# Substitutions in a nanobody against a Rhizobiaceae DUF6894 protein

The nanobody covered a surface of the target, a DUF6894 domain-containing protein from Rhizobiaceae, that comprised an acidic helix, strands bearing aromatic side chains and a charged loop. All structures and outcomes described here were computed, and no affinity was measured.

Target sequence: MTRYFFHICSRAERIEDREGADFNTLNAALDDARLAAREILAEDVRKGQVDETRMFEIVDESGRLVARMPFSDAIN

Starting nanobody, numbered sequentially along the chain: QVQLVESGGALVQPGGSLRLSCAASGFTSRPVFTRWYRQAPGKEREWVAGMMASPSSTSYEDSVKGRFTISRDDARNTVYLQMNSLKPEDTAVYYCNVLSSEEYWGQGTQVTVSS

Co-folded model of the target and the binder:
């Protein structure tokens, strides 16, 4: 198990994930991030407030950036 | 408007069990990044447990690992914290938290573990 942090970033702001979540592999973390991005996008669509620059920046416990995932990738 | 309401806090003896509930309303999509925090008298609020998008994507603070279980019921938009083998050190106000495009907090529910 490794803890990953899923910061929500856009051109305008960064919302930090202070707590993170535990996953066995990076791929498992990325799979869950896709599900999370879909739910956040669905909320934004219903509000009429989609920000196309939004992405996850995924960081491990040592502070190393291990992945960037645009929210748009969650719907491909 | 988004609202989180915790319930289930009570007075219990050491070794006892409680299940806390957090009813979420006002979201137009399923909330993700659901968490429980607690604050004991005179201490800072601390994270206890969290769940991401998948129900198997759970994590726990070390002192509660193996005793507490976070879960959710998507049909009722409710998050649970099952607390077993309770200790006096678990005495606190427990808060529900949701992180999405914004951060939301409930008002808290009191758990007291005392003989």
């Amino acid at each position: 198990m490794t803890r990953y942090f899923f910061h929500i970033c856009s051109r305008a702001e960064r919302i930090e994930d202070r707590e993170g979540a535990d996953f066995n592999t990076l791929n498992a973390a990325l799979d869950d991030a896709r599900l999370a991005a879909r739910e956040i996008l669905a909320e934004d669509v219903r509000k009429g407030q989609v920000d196309e620059t939004r992405m996850f920046e995924i960081v491990d416990e040592s502070g190393r950036l291990v992945a960037r995932m645009p929210f748009s990738d969650a719907i491909n | 408007q988004v609202q989180l309401v915790e319930s289930g806090g009570a007075l219990v003896q050491p070794g006892g069990s409680l299940r806390l509930s957090c009813a979420a309303s006002g979201f137009t999509s399923r909330p993700v990044f659901t968490r429980w925090y607690r604050q004991a008298p005179g201490k800072e609020r601390e994270w206890v447990a969290g769940m991401m998008a998948s129900p198997s994507s759970t994590s726990y603070e070390d002192s509660v690992k193996g005793r507490f279980t976070i879960s959710r019921d998507d049909a009722r938009n409710t998050v649970y914290l099952q607390m077993n083998s309770l200790k006096p050190e678990d005495t606190a106000v427990y808060y529900c938290n949701v992180l999405s495009s914004e951060e939301y907090w409930g008002q808290g529910t009191q758990v007291t573990v005392s003989s």

Each variant was compared with the baseline, the best design up to that point.

## R35V

When R35V was applied, predicted binding weakened greatly. In the binder's CDR1, Arg35 had formed a salt bridge with target Asp17 and rested against target Glu19. The variant could not be placed reliably, plausibly because short, neutral valine cannot pair with this acidic loop.

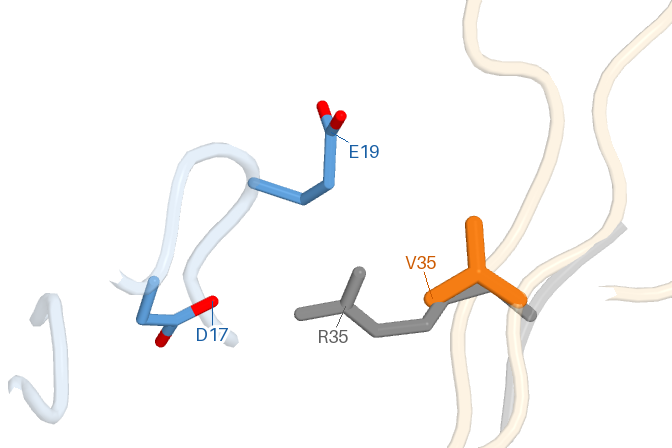
R35V laid onto the earlier pose, with the old side chain gray, the new one orange and target Asp17 and Glu19 blue. Dashes in these pictures mark polar contacts in a single prediction; some don't hold up in repeat predictions, and the text doesn't count them.

## M52L

M52L was a predicted setback. In CDR2, leucine kept methionine's contacts with target Phe6, Ala21 and Phe23 but lost those with helix residues Asp32 and Ala33. The shorter, branched side chain apparently could not span strands and helix.

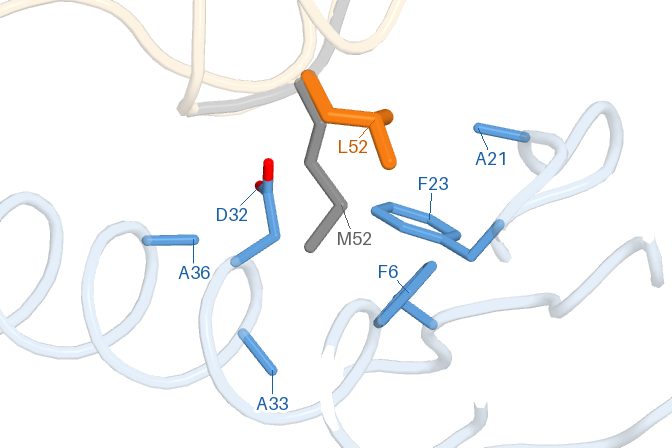
M52L with target Phe6, Phe23, Asp32 and Ala33.

## A53W+S54H+S100I

According to the model, A53W+S54H+S100I greatly diminished binding. The backbones of CDR2 Ala53 and Ser54 had hydrogen-bonded to target Asp32, while CDR3 Ser100 only grazed the surface. No dependable complex emerged. Crowding against the helix was a possible cause, although no substitution was isolated.

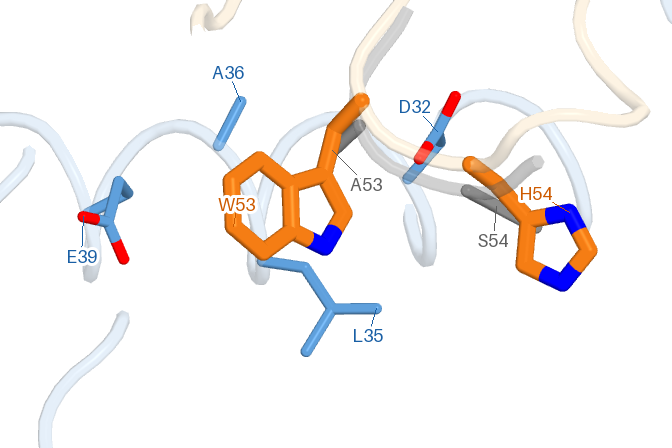
A53W and S54H with target Asp32, Leu35 and Ala36.

## F27W

F27W seemed to help predicted binding and entered the baseline. CDR1 Phe27 had scarcely reached target Glu43, whereas the larger tryptophan lay against it, and binder Arg30 gained packing with target Glu39. Fuller coverage of the helix probably explained the gain.

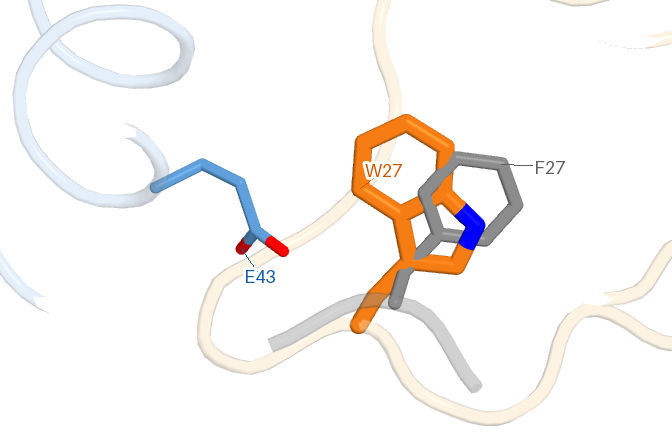
F27W with target Glu43.

## S100N

With S100N applied, binding was predicted to weaken. Asparagine replaced a marginal CDR3 contact with a hydrogen bond to target Glu43, but binder Thr28 and Ser29 lost hydrogen bonds to that same residue. The two loops may have competed for one partner.

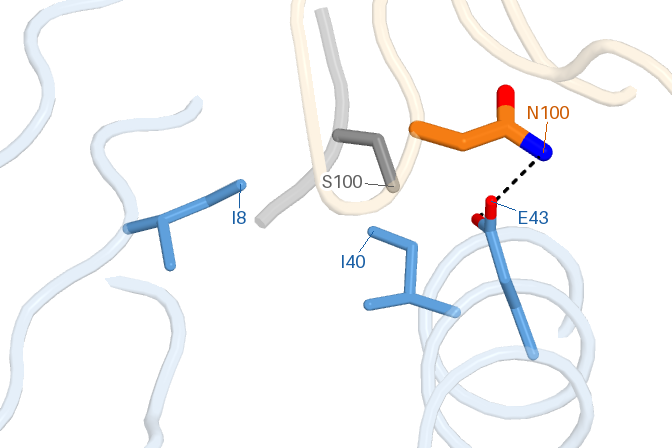
S100N with target Ile8, Ile40 and Glu43.

## F33W+S59A+S101W

F33W+S59A+S101W was a large computed setback. CDR1 Trp33 reached target Ile8 but left Ala36, and CDR2 position 59 remained peripheral. CDR3 Trp101 traded serine's hydrogen bond to target Asp44 for packing against Ile8, Ile15 and Arg54. Binder Arg30, Tyr37 and Met52 lost contacts, suggesting that added bulk shifted the interface.

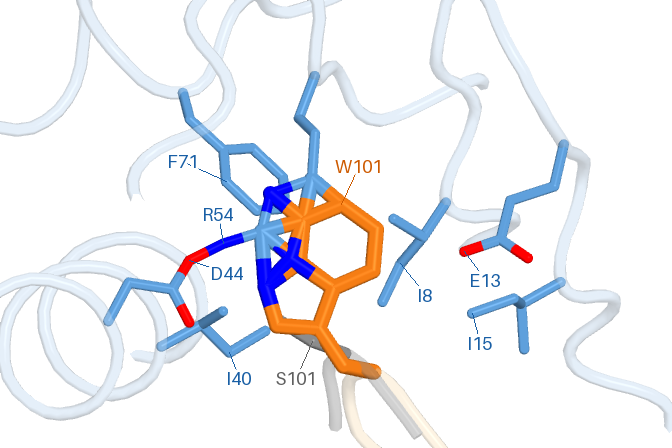
S101W with target Ile8, Ile15, Asp44 and Arg54.

## W27F+F33W+S100R

The model indicated that W27F+F33W+S100R diminished binding. Reverting binder position 27 gave up packing with target Glu43, while Trp33 added contact with target Ile8. Binder Arg100 formed a salt bridge to Glu43, but CDR1 Thr28 and Ser29 again lost hydrogen bonds there, echoing S100N.

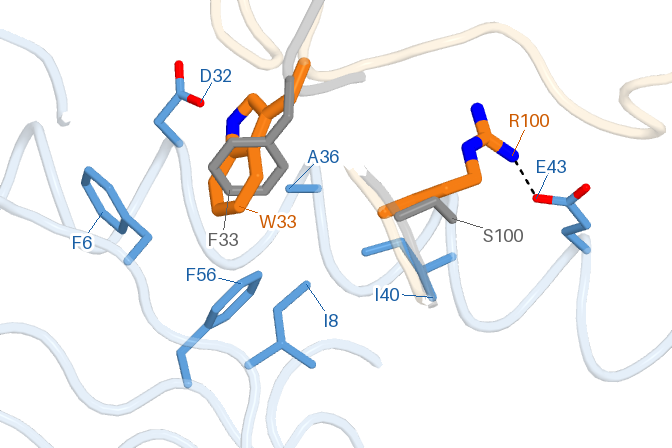
F33W and S100R with target Phe6, Ile8, Glu43 and Phe56.

## V32T+R35M+S101T

V32T+R35M+S101T appeared to hurt modelled binding severely, leaving no credible placement. CDR1 Val32 had sat against target Ala36, Glu39 and Ile40, and binder Ser101 had hydrogen-bonded to target Asp44. Removing the binder's Arg35 salt bridge may have sufficed, given R35V, but either threonine could have contributed.

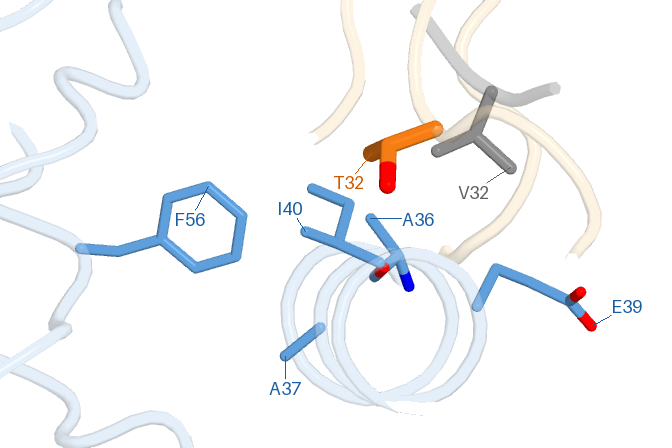
V32T laid onto the earlier pose, with target Ala36, Glu39 and Ile40.

## S29V

When S29V was introduced, the predicted interaction weakened. CDR1 Ser29 had hydrogen-bonded to target Glu43 and the Glu39 backbone. Valine, lacking a hydroxyl, merely leaned on Glu43, and binder Trp27 and Thr28 also lost contacts. The site seemed to suit a small polar residue.

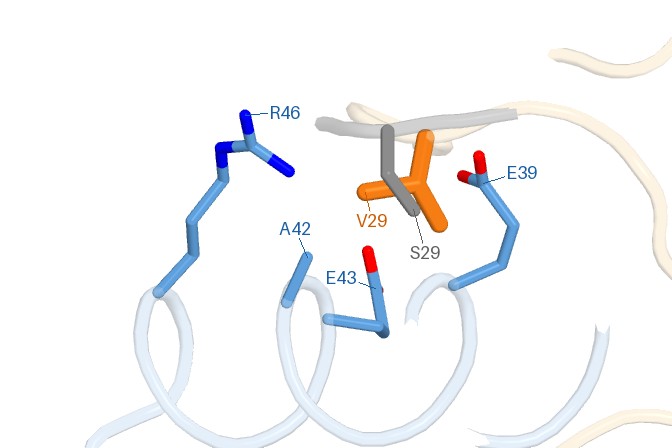
S29V with target Glu39, Glu43 and Arg46.

## T28Q+S29Y+F33K

T28Q+S29Y+F33K, all in CDR1, was predicted to be a major setback. Gln28 lost threonine's hydrogen bonds to target Glu43, although Tyr29 still bonded there. Lys33 abandoned phenylalanine's packing with target Phe6, Ala36 and Phe56 and took over the Asp17 salt bridge from binder Arg35. That exchange of hydrophobic contact for a redundant charge probably contributed.

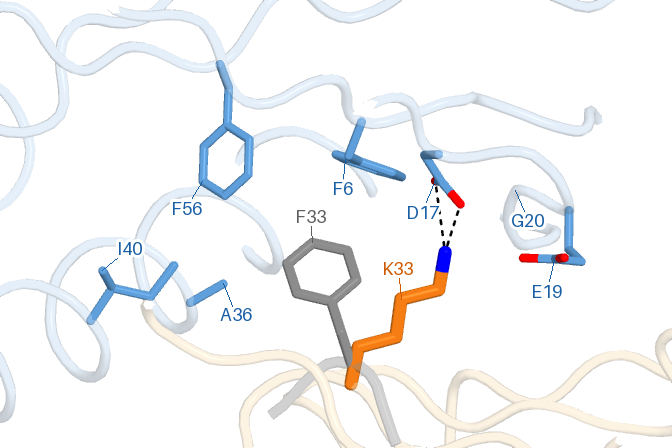
F33K with target Phe6, Asp17, Ala36 and Phe56.

## M52F+S57G+L99Q

By the model's account, M52F+S57G+L99Q enhanced binding, and all three joined the baseline. Binder Phe52 kept methionine's contacts and added target Ala36 and Phe56. CDR2 Gly57 lost serine's hydrogen bond to target Asp32, CDR3 Gln99 lost leucine's packing with target Ile15 and Asp17, and binder Thr28 switched its hydrogen bonding from target Glu43 to Arg46. Better filling of the aromatic pocket was the likeliest benefit, although M52F was not tested alone.

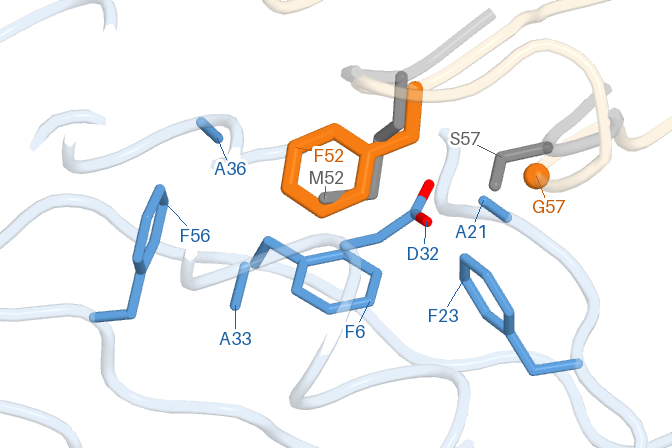
M52F and S57G with target Phe6, Phe23, Asp32 and Phe56.

## S54T

S54T seemed neutral for predicted binding and was not retained. Threonine preserved the CDR2 serine's backbone and side-chain hydrogen bonds to target Asp32, presumably the important feature. It added packing there, while binder Ala53 lost contact with target Leu35.

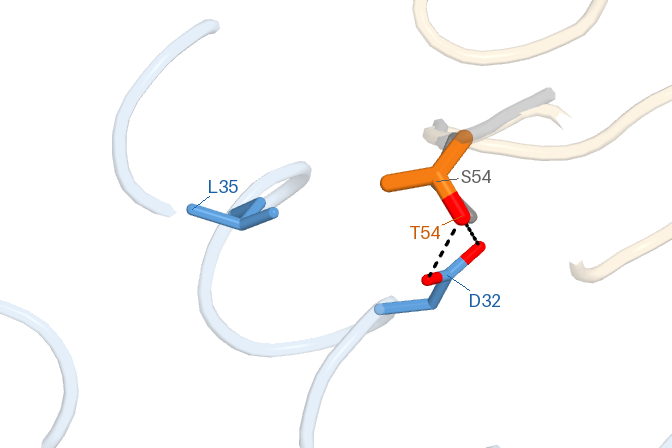
S54T with target Asp32 and Leu35.

## F52I

With F52I in place, computed binding weakened sharply. Isoleucine still touched target Phe6 and Phe23 but no longer Asp32, Ala33, Ala36 or Phe56. As with M52L, hydrophobicity seemed insufficient without the reach to meet the helix.

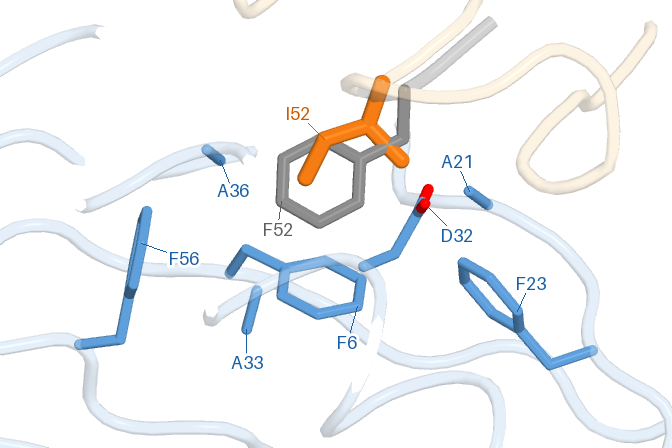
F52I with target Phe6, Phe23, Ala33, Ala36 and Phe56.

## F52L+G57P+S100R

F52L+G57P+S100R was a large predicted step backward. Binder Leu52 retained only target Phe6 and Asp32. Binder Pro57 gained packing with target Phe23, and Arg100 replaced serine's hydrogen bond to target Glu43 with a salt bridge. An underfilled pocket would fit the earlier results at position 52.

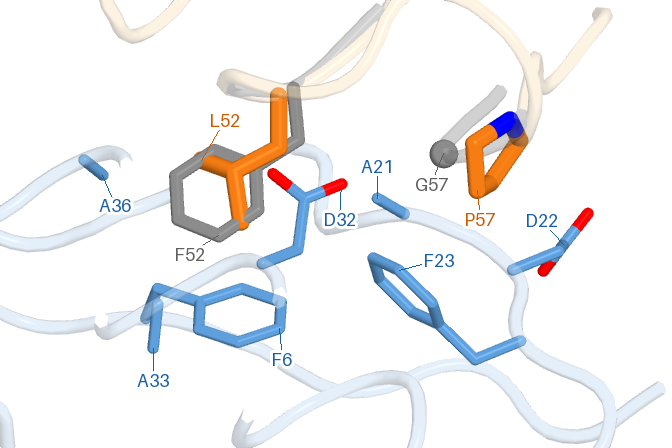
F52L and G57P with target Phe6, Phe23 and Asp32.

## T28E+S59A+S100N

The model suggested that T28E+S59A+S100N enhanced binding, and this variant became the baseline. Binder Glu28 lost the backbone hydrogen bond to target Arg46. Ala59 exchanged a hydrogen bond to target Gly20 for packing with Arg3, and Asn100 exchanged one to target Glu43 for packing with Ile40 and Glu43. Binder Trp27 and Ser29 gained hydrogen bonds to target Glu43 and Arg46, respectively.

No single substitution could be credited. S100N, unfavorable earlier, may have been tolerated because binder Thr28 had already released target Glu43.

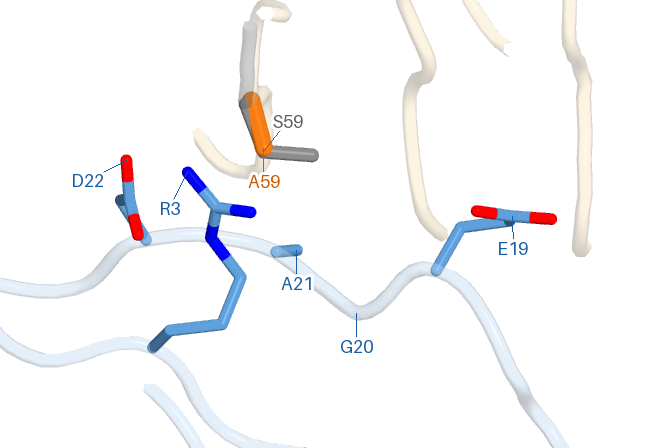
S59A with target Arg3, Gly20 and Ala21.

## S54V+A59Y+N100S

S54V+A59Y+N100S looked very damaging to predicted binding, and the complex became uncertain. Binder Val54 lacked the hydroxyl that had engaged target Asp32, Tyr59 put a large ring where alanine had met target Arg3 and Ala21, and Ser100 shortened a side chain that had lain against the helix. Their effects could not be separated.

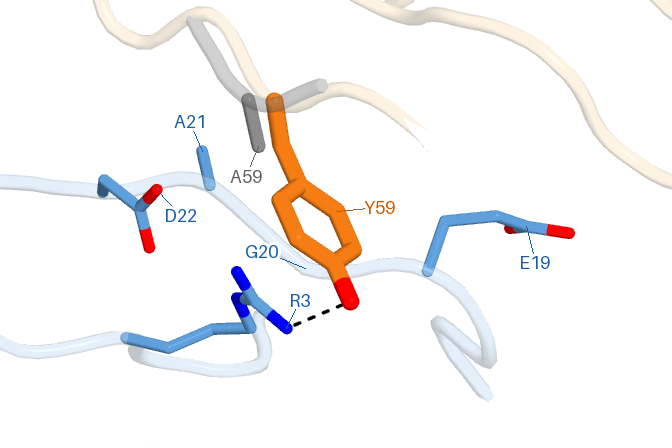
A59Y with target Arg3, Ala21 and Asp22.

## R30N+T58F+S101G

When R30N+T58F+S101G was applied, expected binding fell steeply. CDR1 Asn30 replaced arginine's salt bridge to target Glu39 with hydrogen bonds, and CDR3 Gly101 lost serine's bond to target Arg54. CDR2 Phe58 kept its backbone pairing with target Asp22 and added contact with Met1. The lost charge and a more flexible CDR3 may both have mattered.

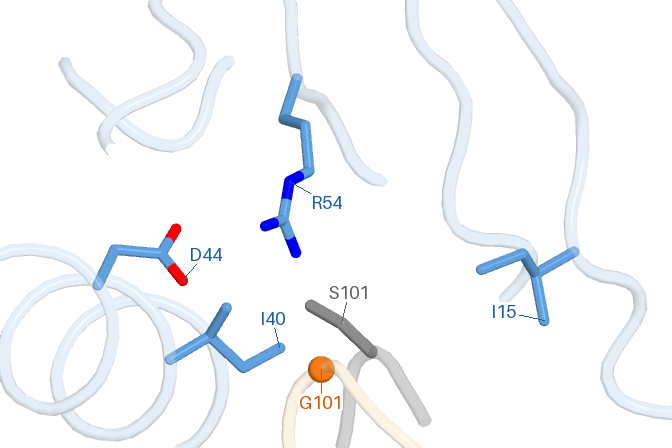
S101G with target Ile15, Ile40 and Arg54.

## S29F+S54D+N100D

S29F+S54D+N100D was a severe modelled setback, with no trustworthy binding arrangement. Binder Phe29 lacked the hydroxyl of the serine that had bonded to target Glu43 and Arg46. The aspartates replaced neutral residues facing target Asp32 and Glu43, making charge repulsion a plausible contributor.

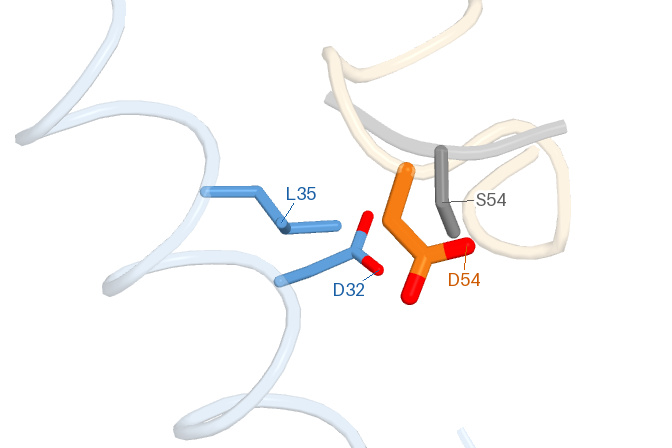
S54D laid onto the earlier pose, with target Asp32 and Leu35.

## F27W+T28E+M52F+S57G+S59A+L99Q+S100N

The best design combined these substitutions. It was predicted to bind far better than the starting nanobody, and its interface was modelled with confidence.

Final sequence: QVQLVESGGALVQPGGSLRLSCAASGWESRPVFTRWYRQAPGKEREWVAGMFASPSGTAYEDSVKGRFTISRDDARNTVYLQMNSLKPEDTAVYYCNVQNSEEYWGQGTQVTVSS

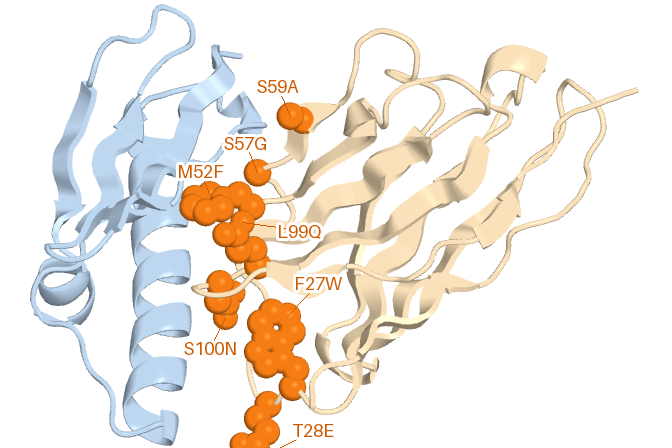
The final complex, with the target pale blue, the binder pale orange and side chains that differ from the start as orange spheres.

## What the predictions favored

The predictions favored a hydrophobic center. Binder Phe52 bridged the target's helix and its Phe6, Phe23 and Phe56, supported by binder Val32 and Phe33. Around this center, binder Arg35 and Arg30 paired with target Asp17 and Glu39, and framework Tyr37 and Trp47 met target Glu19.

Along the helix, the preferred binder residues were tryptophan at 27 and serine at 29, facing target Glu43, and serine or threonine at 54, facing target Asp32. Asparagine at binder position 100 depended on its surroundings.

Single substitutions argued against branched aliphatic residues at binder positions 29, 35 and 52. Combined variants argued, less directly, against bulk at 53, 59 and 101, lysine or tryptophan at 33, and acidic residues at 54 and 100. New CDR3 bonds to target Glu43 were best avoided when they displaced those of CDR1.